# Varying a minibinder against a Thermomicrobia glyoxalase family protein

The target is a glyoxalase/bleomycin resistance protein/dioxygenase from Thermomicrobia.

Target sequence: MATIQPILHVPDVDATLRYYRDVLDFTVDYVLPDETGRTIHAELNWRGADLMLAPTDTLSPVARSLLGAGVILYLTDPNGDIDTFYECVRERGAQIVDPIKTQEWGHRTFTVSDPDGYRLMFAAPVQEPGPSVVAD

Starting binder sequence: SDAEEDRYSALFIALMIAFRREERARMRENDGAPAAQREIQAEFLAELKEFRANNGKVLPKFLKR

Structure prediction before any mutation:
Amino acid sequence: MATIQPILHVPDVDATLRYYRDVLDFTVDYVLPDETGRTIHAELNWRGADLMLAPTDTLSPVARSLLGAGVILYLTDPNGDIDTFYECVRERGAQIVDPIKTQEWGHRTFTVSDPDGYRLMFAAPVQEPGPSVVAD
Amino acid sequence: SDAEEDRYSALFIALMIAFRREERARMRENDGAPAAQREIQAEFLAELKEFRANNGKVLPKFLKR
């Protein structure tokens, strides 16, 4: 089965990995610093979803001006309670571009923009609490 | 040029992926020993220094198999 690991180019990998860890509850699974101590590669994970960070140093000037353009990372936790996650993320100061709501396709979703303009849309299926619960 | 920049960026990514694959294998062979990790990271950083110095025109050893 194929997988996908997005690579986000960012101007400051150290600042970005701290933001994703501290604001968005990503785990930091791997960091590689260069000889000056600057991080040049990082591997992050959100509830099983992998993400990589790379420095913008390797990008053309045009690409550096278009970070995140036209891409949304749609991150689904099929068993998660993202309403509590949303409140935590909001309290931690994330830039909420779409507040949490129930979408027509049956997901609770909200969208943040990270400091470099990358859009992450967090989603979980609406849990059906009433009709399937039968008291003994 | 744009073609040269695209090639350089693609090689940088390929180099990092190849390094991480080799690092994971070596860590398994050495039961996660920190000294083994430092050794392969130093090898990689030396190759990365050369890759930057030759502007990606010489294929790094990590990519030669």
């Amino acid at each position: 089965m194929a997988t996908i690991q997005p690579i986000l180019h960012v101007p400051d990998v150290d600042a970005t990995l701290r933001y994703y860890r501290d604001v968005l509850d990503f785990t930091v699974d791997y960091v590689l610093p260069d000889e000056t101590g600057r991080t040049i590669h990082a591997e992050l994970n959100w509830r099983g979803a992998d993400l990589m960070l790379a420095p913008t140093d390797t990008l053309s000037p045009v690409a550096r001006s278009l970070l995140g353009a036209g891409v949304i990372l749609y991150l689904t936790d099929p068993n998660g309670d993202i309403d509590t996650f949303y409140e935590c993320v909001r309290e931690r100061g994330a830039q909420i571009v779409d507040p949490i709501k129930t979408q027509e396709w049956g997901h609770r979703t909200f969208t943040v923009s990270d400091p470099d303009g990358y859009r992450l849309m967090f989603a979980a299926p609406v849990q059906e609490p009433g009709p399937s619960v039968v008291a003994d | 040029s744009d073609a040269e920049e695209d090639r350089y960026s693609a090689l940088f990514i390929a180099l990092m992926i190849a390094f991480r694959r080799e690092e994971r294998a070596r860590m398994r062979e050495n039961d996660g020993a920190p000294a083994a990790q430092r050794e392969i990271q130093a090898e990689f950083l030396a190759e990365l220094k050369e890759f930057r110095a030759n502007n990606g025109k010489v294929l790094p050893k990590f990519l030669k198999r």

All structures and mutation effects here are computed, inferred from how a model rates each predicted interface rather than measured.

1. Problem: In the starting binder, our first template, Glu5 rests against the target's Ser60, while Glu23 touches and hydrogen-bonds to the target's Tyr30. What happens on mutating both Glu5 and Glu23 to Lys? Solution: Predicted affinity is lower, and the template stays. The model cannot place this variant reliably, and neither charge reversal can be blamed separately.

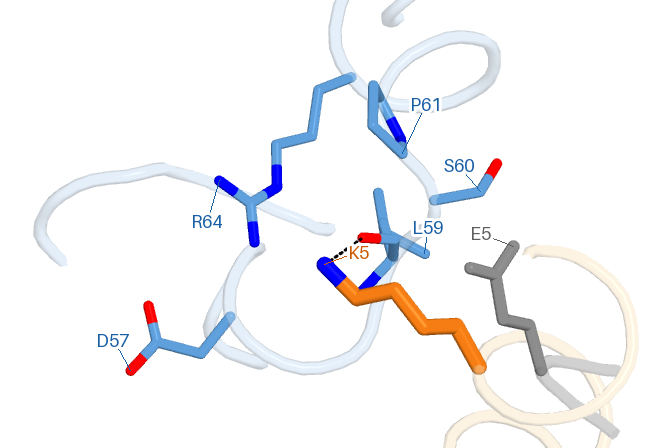
Glu5 to Lys near target Ser60 and Pro61, with the old side chain gray, the new one orange and target residues blue. Only one of the repeated predictions is pictured each time, with dashes for its possible hydrogen bonds; the discussion ignores those that don't recur across predictions.

2. Problem: Gln41, in the binder's second helix, hydrogen-bonds to target Tyr30 and lies against target Leu32. How does Gln41 to Arg fare? Solution: The prediction is about level, so Gln41 remains. Arginine keeps those contacts and adds a hydrogen bond to the backbone of target Val31, with no evident benefit.

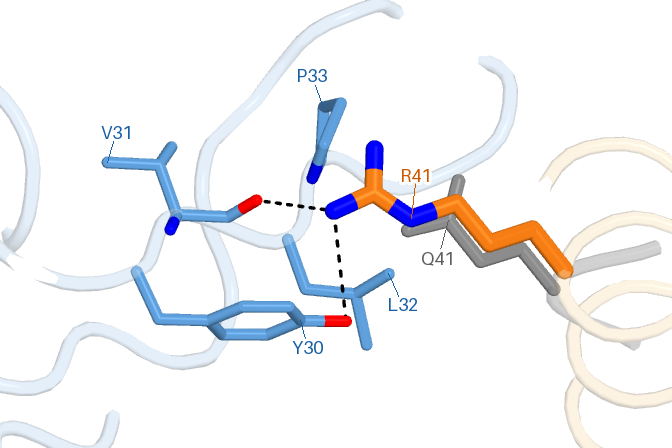
Gln41 to Arg beside target Tyr30, Val31 and Leu32.

3. Problem: Glu5 sits early in the binder's first helix, against target Ser60. What does Glu5 to Asp do? Solution: This variant is a better predicted binder and becomes the template. Asp5 still touches Ser60, so the contacts do not explain the gain, though a shorter side chain may fit more easily beside this target loop.

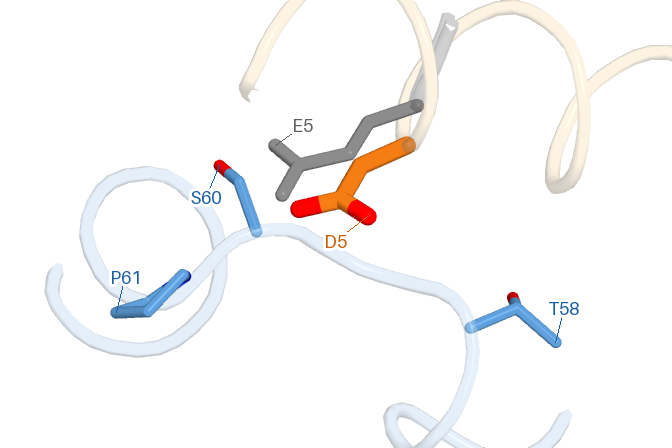
Glu5 to Asp with target Thr58, Ser60 and Pro61.

4. Problem: The binder's Glu23 hydrogen-bonds to target Tyr30, and its Phe44 leans on target Leu32 from the second helix. What follows from Glu23 to Ile with Phe44 to Ile? Solution: The pair comes out far behind in the prediction and is dropped. No dependable bound arrangement emerges. Losing the hydrogen bond or the aromatic ring could be responsible, as could placing branched isoleucines in helices.

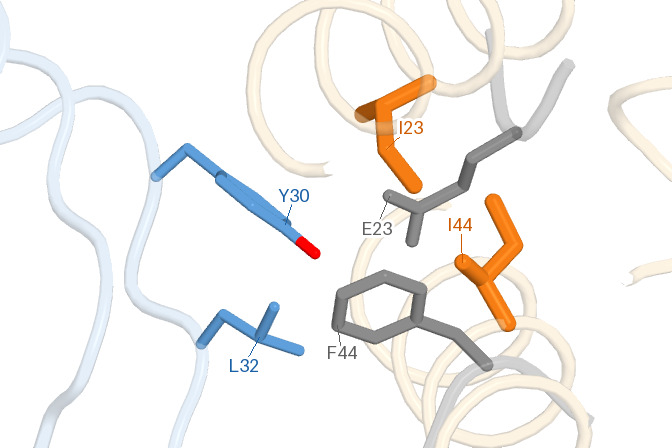
Glu23 to Ile and Phe44 to Ile, with target Tyr30 and Leu32.

5. Problem: Ala33, in a binder loop, has no lasting contact with the target, and Gln37, in the second helix, only grazes target Tyr30. What about Ala33 to Ser plus Gln37 to Glu? Solution: Predicted affinity hardly moves, and neither mutation is kept. Ser33 stays clear of the target and Glu37 still just brushes Tyr30, suggesting that both positions are peripheral.

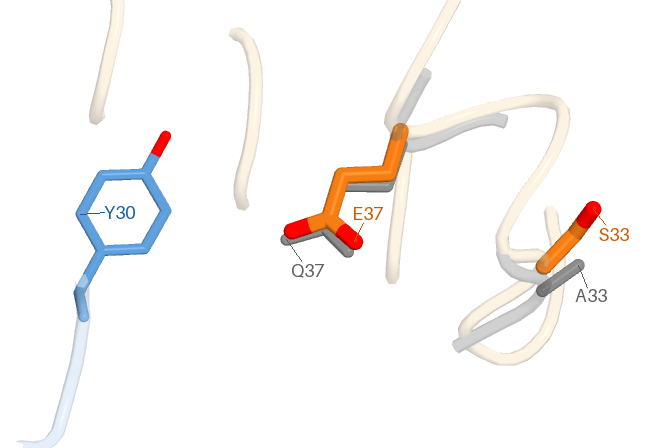
Gln37 to Glu and Ala33 to Ser, shown with target Tyr30.

6. Problem: From the first helix, the binder's Glu23 offers target Tyr30 both packing and a hydrogen bond. How does Glu23 to Phe compare? Solution: It is far inferior by the score, so Glu23 stays. The model finds no convincing complex. Phenylalanine cannot supply the hydrogen bond, and its rigid ring may also crowd the tyrosine.

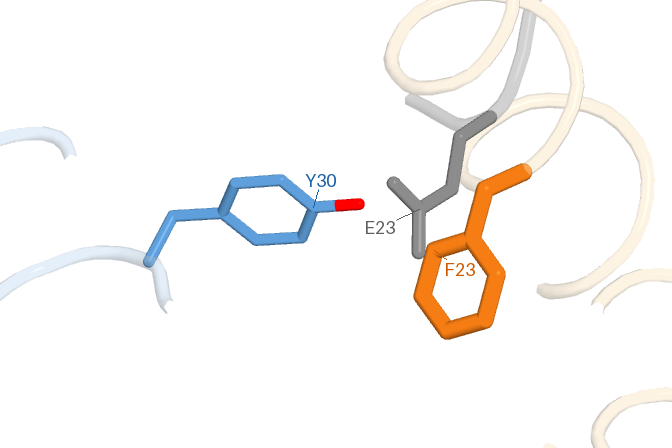
Glu23 to Phe next to target Tyr30.

7. Problem: The template's Asp5 lies against target Ser60. What is the effect of Asp5 to Ser? Solution: The two are roughly tied in the prediction, and Asp5 is retained. Ser5 only skims target Thr58 and Ser60, and a salt bridge from binder Arg24 to target Glu43 disappears. Since serine does about as well as aspartate, short length may matter more here than negative charge.

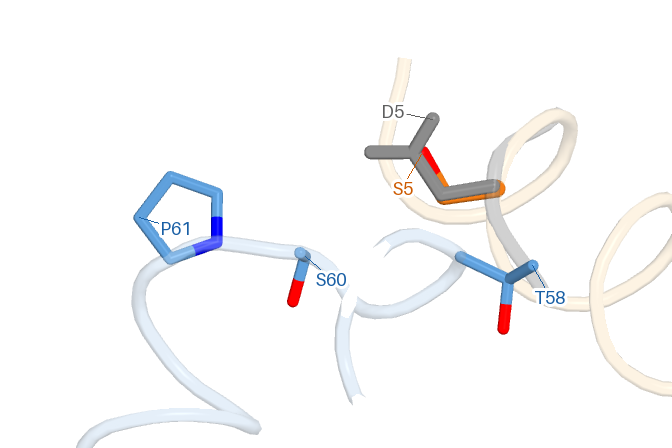
Asp5 to Ser near target Thr58, Ser60 and Pro61.

8. Problem: Tyr8, in the binder's first helix, meets target Thr58, and Leu45, in its second, meets target Asp34. What comes of Tyr8 to Asn together with Leu45 to Asn? Solution: The result is a much poorer predicted binder, which is set aside. Its placement on the target is uncertain. Both mutations swap a sizeable packing surface for a small polar group, and either could account for the loss.

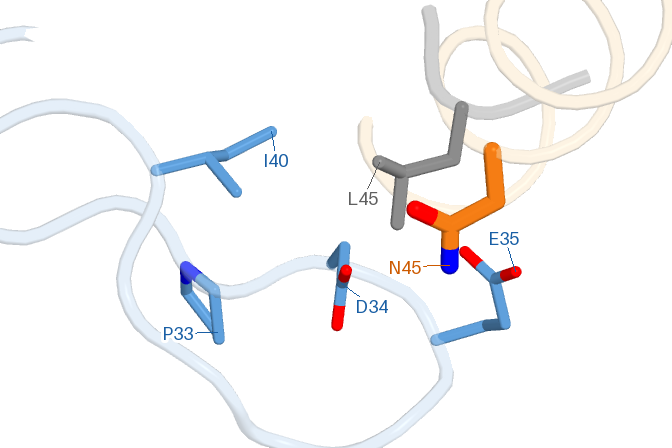
Leu45 to Asn with target Pro33, Asp34, Glu35 and Ile40.

9. Problem: The binder's Glu23 sits against target Tyr30 and hydrogen-bonds to it. Where does Glu23 to Met land? Solution: It comes out behind in the prediction, leaving the template unchanged. Met23 still touches Tyr30, without the hydrogen bond. Binder Phe19 also reaches Tyr30 and binder Arg52 pairs with target Asp34, while binder Ile17 leaves target Met52. The missing bond probably matters, with flexible methionine fitting less awkwardly than phenylalanine.

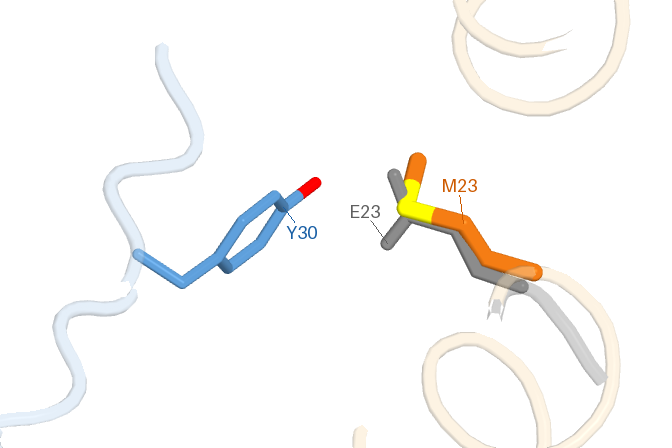
Glu23 to Met beside target Tyr30.

10. Problem: Met16, midway along the binder's first helix, contacts target Leu32 and His41. What does Met16 to Ala change? Solution: Predicted affinity is about the same, and Met16 stays. Ala16 holds on to His41 alone. The binder's Ser9, Phe12 and Ile13 gain contacts while its Arg20, Arg24 and Gln41 lose some, so the interface may compensate by settling differently.

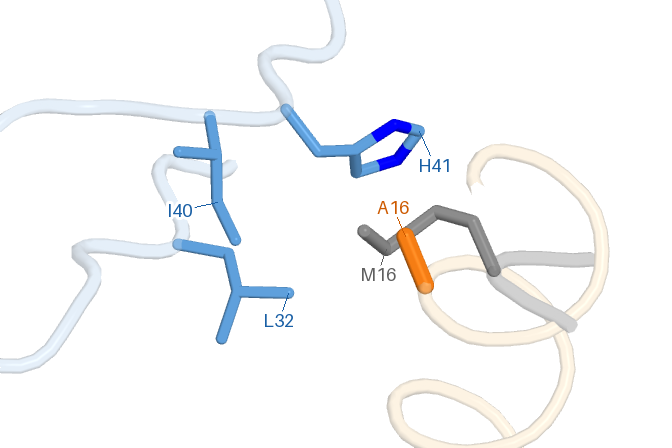
Met16 to Ala among target Leu32, Ile40 and His41.

11. Problem: Lys49, in the binder's second helix, does not consistently touch the target. How does Lys49 to Tyr turn out? Solution: The variant is comparable by the score and is not carried forward. Tyrosine finds no stable partner either, which likely explains why the added ring makes little difference.

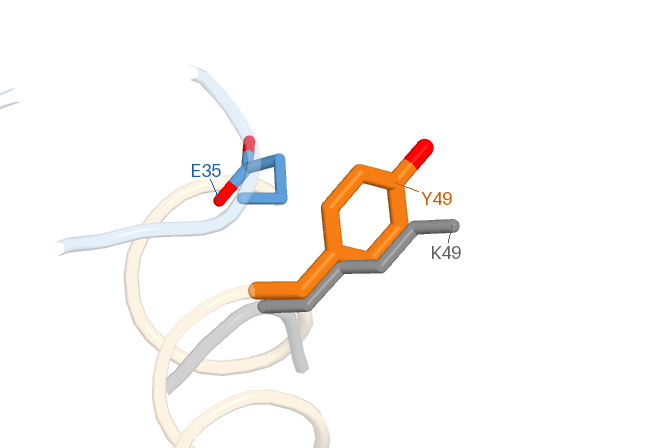
Lys49 to Tyr, shown with target Glu35.

12. Problem: Arg20, in the binder's first helix, lies against target Tyr30 and His41 and forms a salt bridge with target Glu43. What happens with Arg20 to Ile? Solution: Predicted affinity is far lower, so Arg20 is kept. The model settles on no trustworthy binding mode. Short, uncharged isoleucine cannot pair with Glu43, a plausible cause.

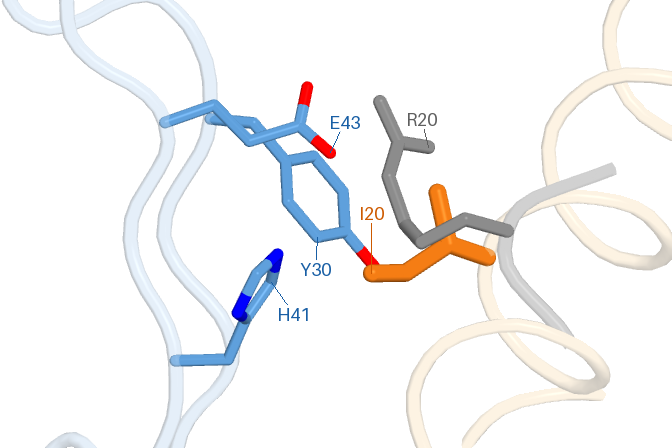
Arg20 to Ile with target Tyr30, His41 and Glu43.

13. Problem: Asn55 lies in the loop after the binder's second helix and has no regular target partner. What does Asn55 to Arg bring? Solution: The variant comes out ahead in the prediction and takes over as the template. Arg55 makes no persistent contact either, so the contacts leave this result unexplained.

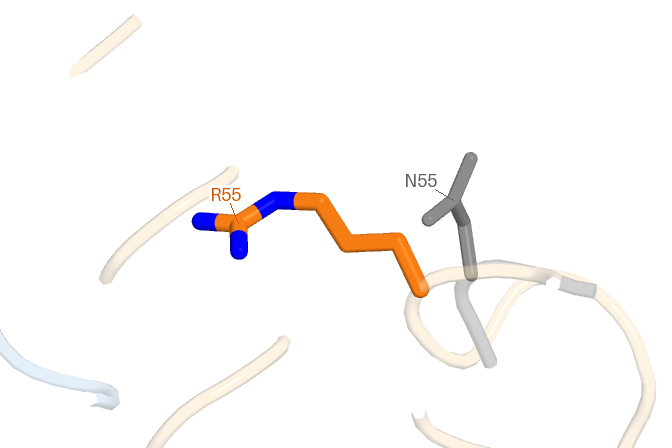
Asn55 to Arg, with no target residue near enough to draw.

14. Problem: The template's Arg20 touches target Tyr30, His41 and Glu43, forming a salt bridge with the last. How does Arg20 to Leu do? Solution: This is a far poorer predicted binder, and the template stands. Leu20 reaches only Tyr30, and binder Ile13 loses target Ile7. Leucine suits helices well, so its shared fate with isoleucine points to a need for arginine's charge and reach.

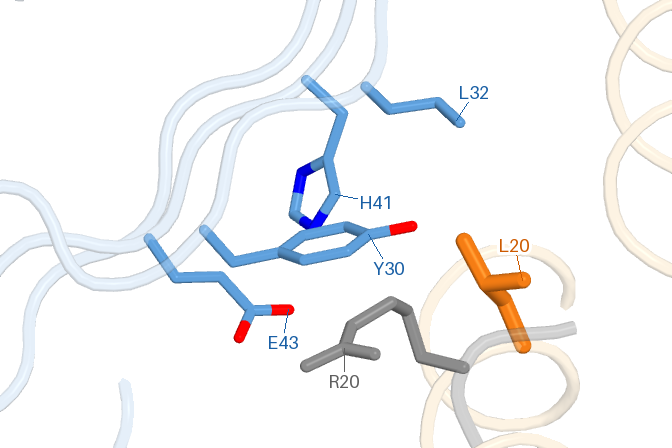
Arg20 to Leu near target Tyr30, Leu32, His41 and Glu43.

15. Problem: The binder's Gln41 hydrogen-bonds to target Tyr30 and touches target Leu32, while Asn54, at the end of the same binder helix, has no sustained target contact. What results from Gln41 to Arg with Asn54 to Ser? Solution: The combination is superior by the score, and both mutations enter the template. Arg41 keeps Leu32 and bonds to the backbone of target Val31 in place of Tyr30; Ser54 stays off the interface. Binder Ser9 and Phe12 gain contacts, while binder Met16 and Arg20 shed some. Arg41 alone is neutral on an earlier template and Ser54 is untested alone, so neither can claim the gain.

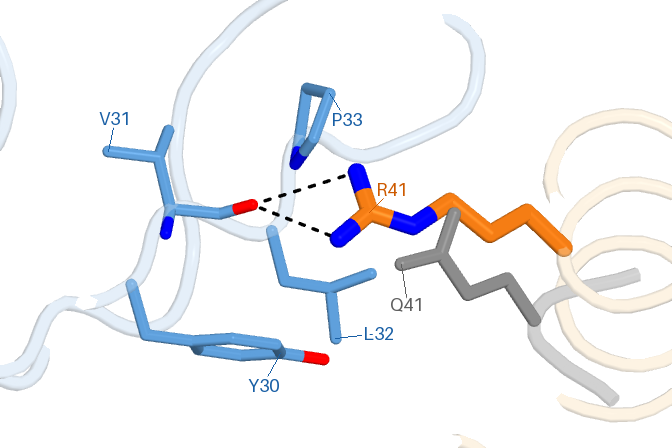
Gln41 to Arg alongside target Tyr30, Val31, Leu32 and Pro33.

16. Problem: In the binder's first helix, Phe12 nestles against target Ile40, Pro55 and Thr58, and Ile13 against target Ile7 and Ala54. What about Phe12 to Ile plus Ile13 to His? Solution: The variant falls far behind in the prediction and is discarded. Ile12 merely brushes Thr58, while His13 keeps Ile7 and hydrogen-bonds to target His9. Binder Asp5 and Ser9 lose contacts too. New polar bonds apparently cannot replace the lost packing, though the two mutations' effects cannot be separated.

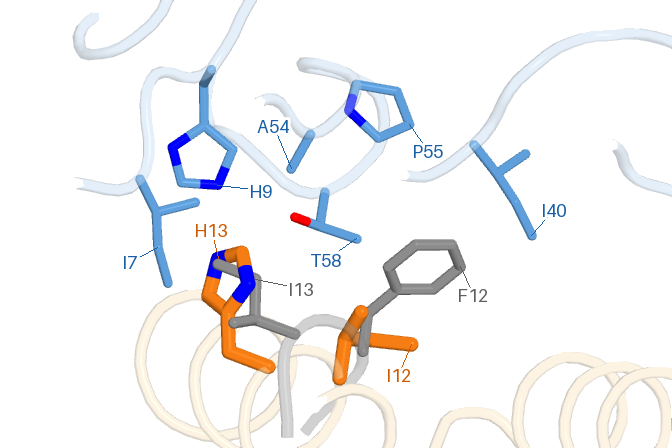
Ile13 to His and Phe12 to Ile, with target Ile7, His9, Ile40, Pro55 and Thr58.

17. Problem: The binder's Leu45 rests on Asp34 in a target loop. What is the effect of Leu45 to Trp? Solution: Predicted affinity is higher, making this the template. Trp45 spans target Asp34 and Glu35 and hydrogen-bonds to the backbone of target Pro33. Binder Phe44 and Leu48 now reach target Ile40, though binder Ile17 and Arg20 give up some packing. Tryptophan probably suits this loop by combining a broad ring with a hydrogen bond donor.

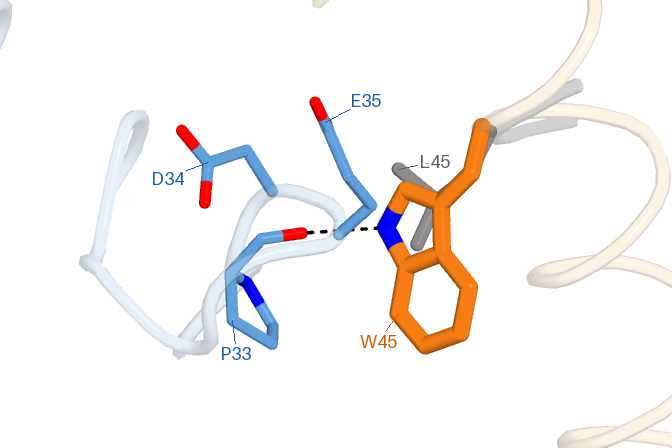
Leu45 to Trp beside target Pro33, Asp34 and Glu35.

18. Problem: The template's Phe12 contacts target Ile40, Pro55 and Thr58. How does Phe12 to Asn compare? Solution: It is inferior by the score, so Phe12 remains. Asn12 retains only Thr58, and binder Phe44 comes away from target Leu32 and Ile40. Despite contacts gained elsewhere, a small polar side chain seems unable to cover this largely nonpolar patch.

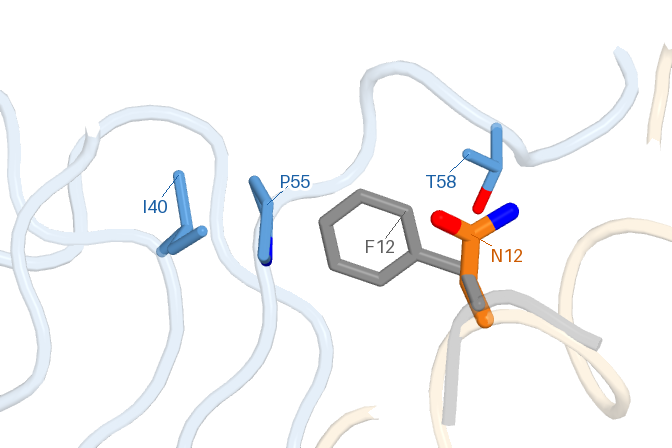
Phe12 to Asn with target Ile40, Pro55 and Thr58.

19. Problem: The binder's Phe44 lies across target Leu32 and Ile40. What does Phe44 to Ala do? Solution: Predicted affinity is much lower, and the mutation is rejected. Ala44 makes no lasting target contact, and binder Leu48 loses target Asp34 and Ile40. The ring likely seats the second helix on this hydrophobic surface, and a new salt bridge from binder Arg52 to target Asp57 does not compensate.

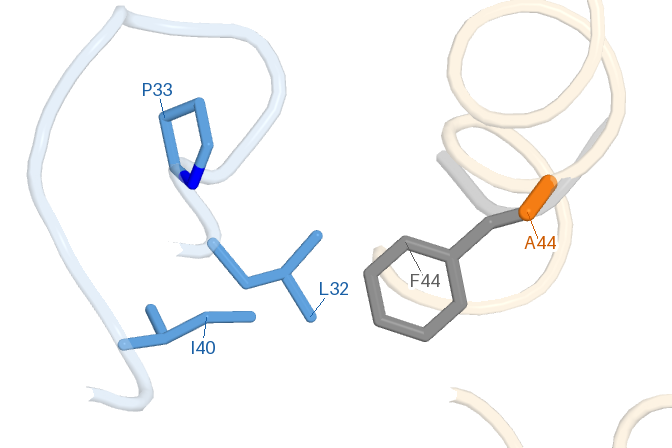
Phe44 to Ala near target Leu32, Pro33 and Ile40.

The best design overall is variant 17, a far better predicted binder than the start, with a confidently modelled interface. It carries Glu5 to Asp, Gln41 to Arg, Leu45 to Trp, Asn54 to Ser and Asn55 to Arg.

Final binder sequence: SDAEDDRYSALFIALMIAFRREERARMRENDGAPAAQREIRAEFWAELKEFRASRGKVLPKFLKR

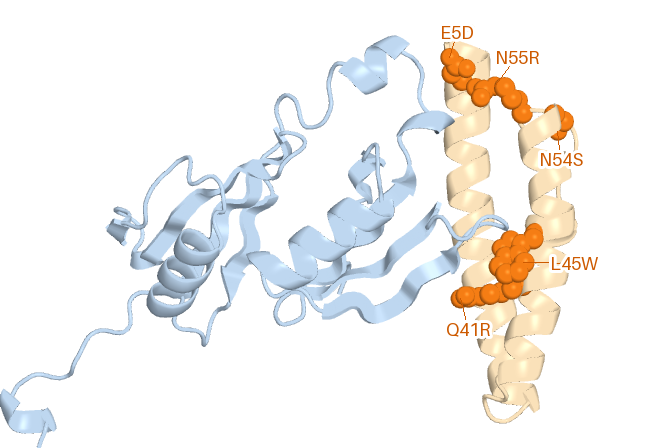
The final complex, with the target pale blue, the binder pale orange and side chains that differ from the start as orange spheres.

Against this target, the predictions favor large aromatic side chains on both binder helices: Phe12 on target Ile40, Pro55 and Thr58, Phe44 on target Leu32 and Ile40, and Trp45 along target Pro33 to Glu35. Beside these they favor specific polar partners, with binder Arg20 forming a salt bridge to target Glu43 and binder Glu23 hydrogen-bonding to target Tyr30.

Elsewhere on the binder, they prefer a short side chain at position 5 and, for unclear reasons, Arg55 and the pairing of Arg41 with Ser54. Positions 16, 33, 37 and 49 tolerate the mutations tried. What the predictions advise against is shrinking Phe12 or Phe44, or replacing Arg20 or Glu23 with a hydrophobic residue.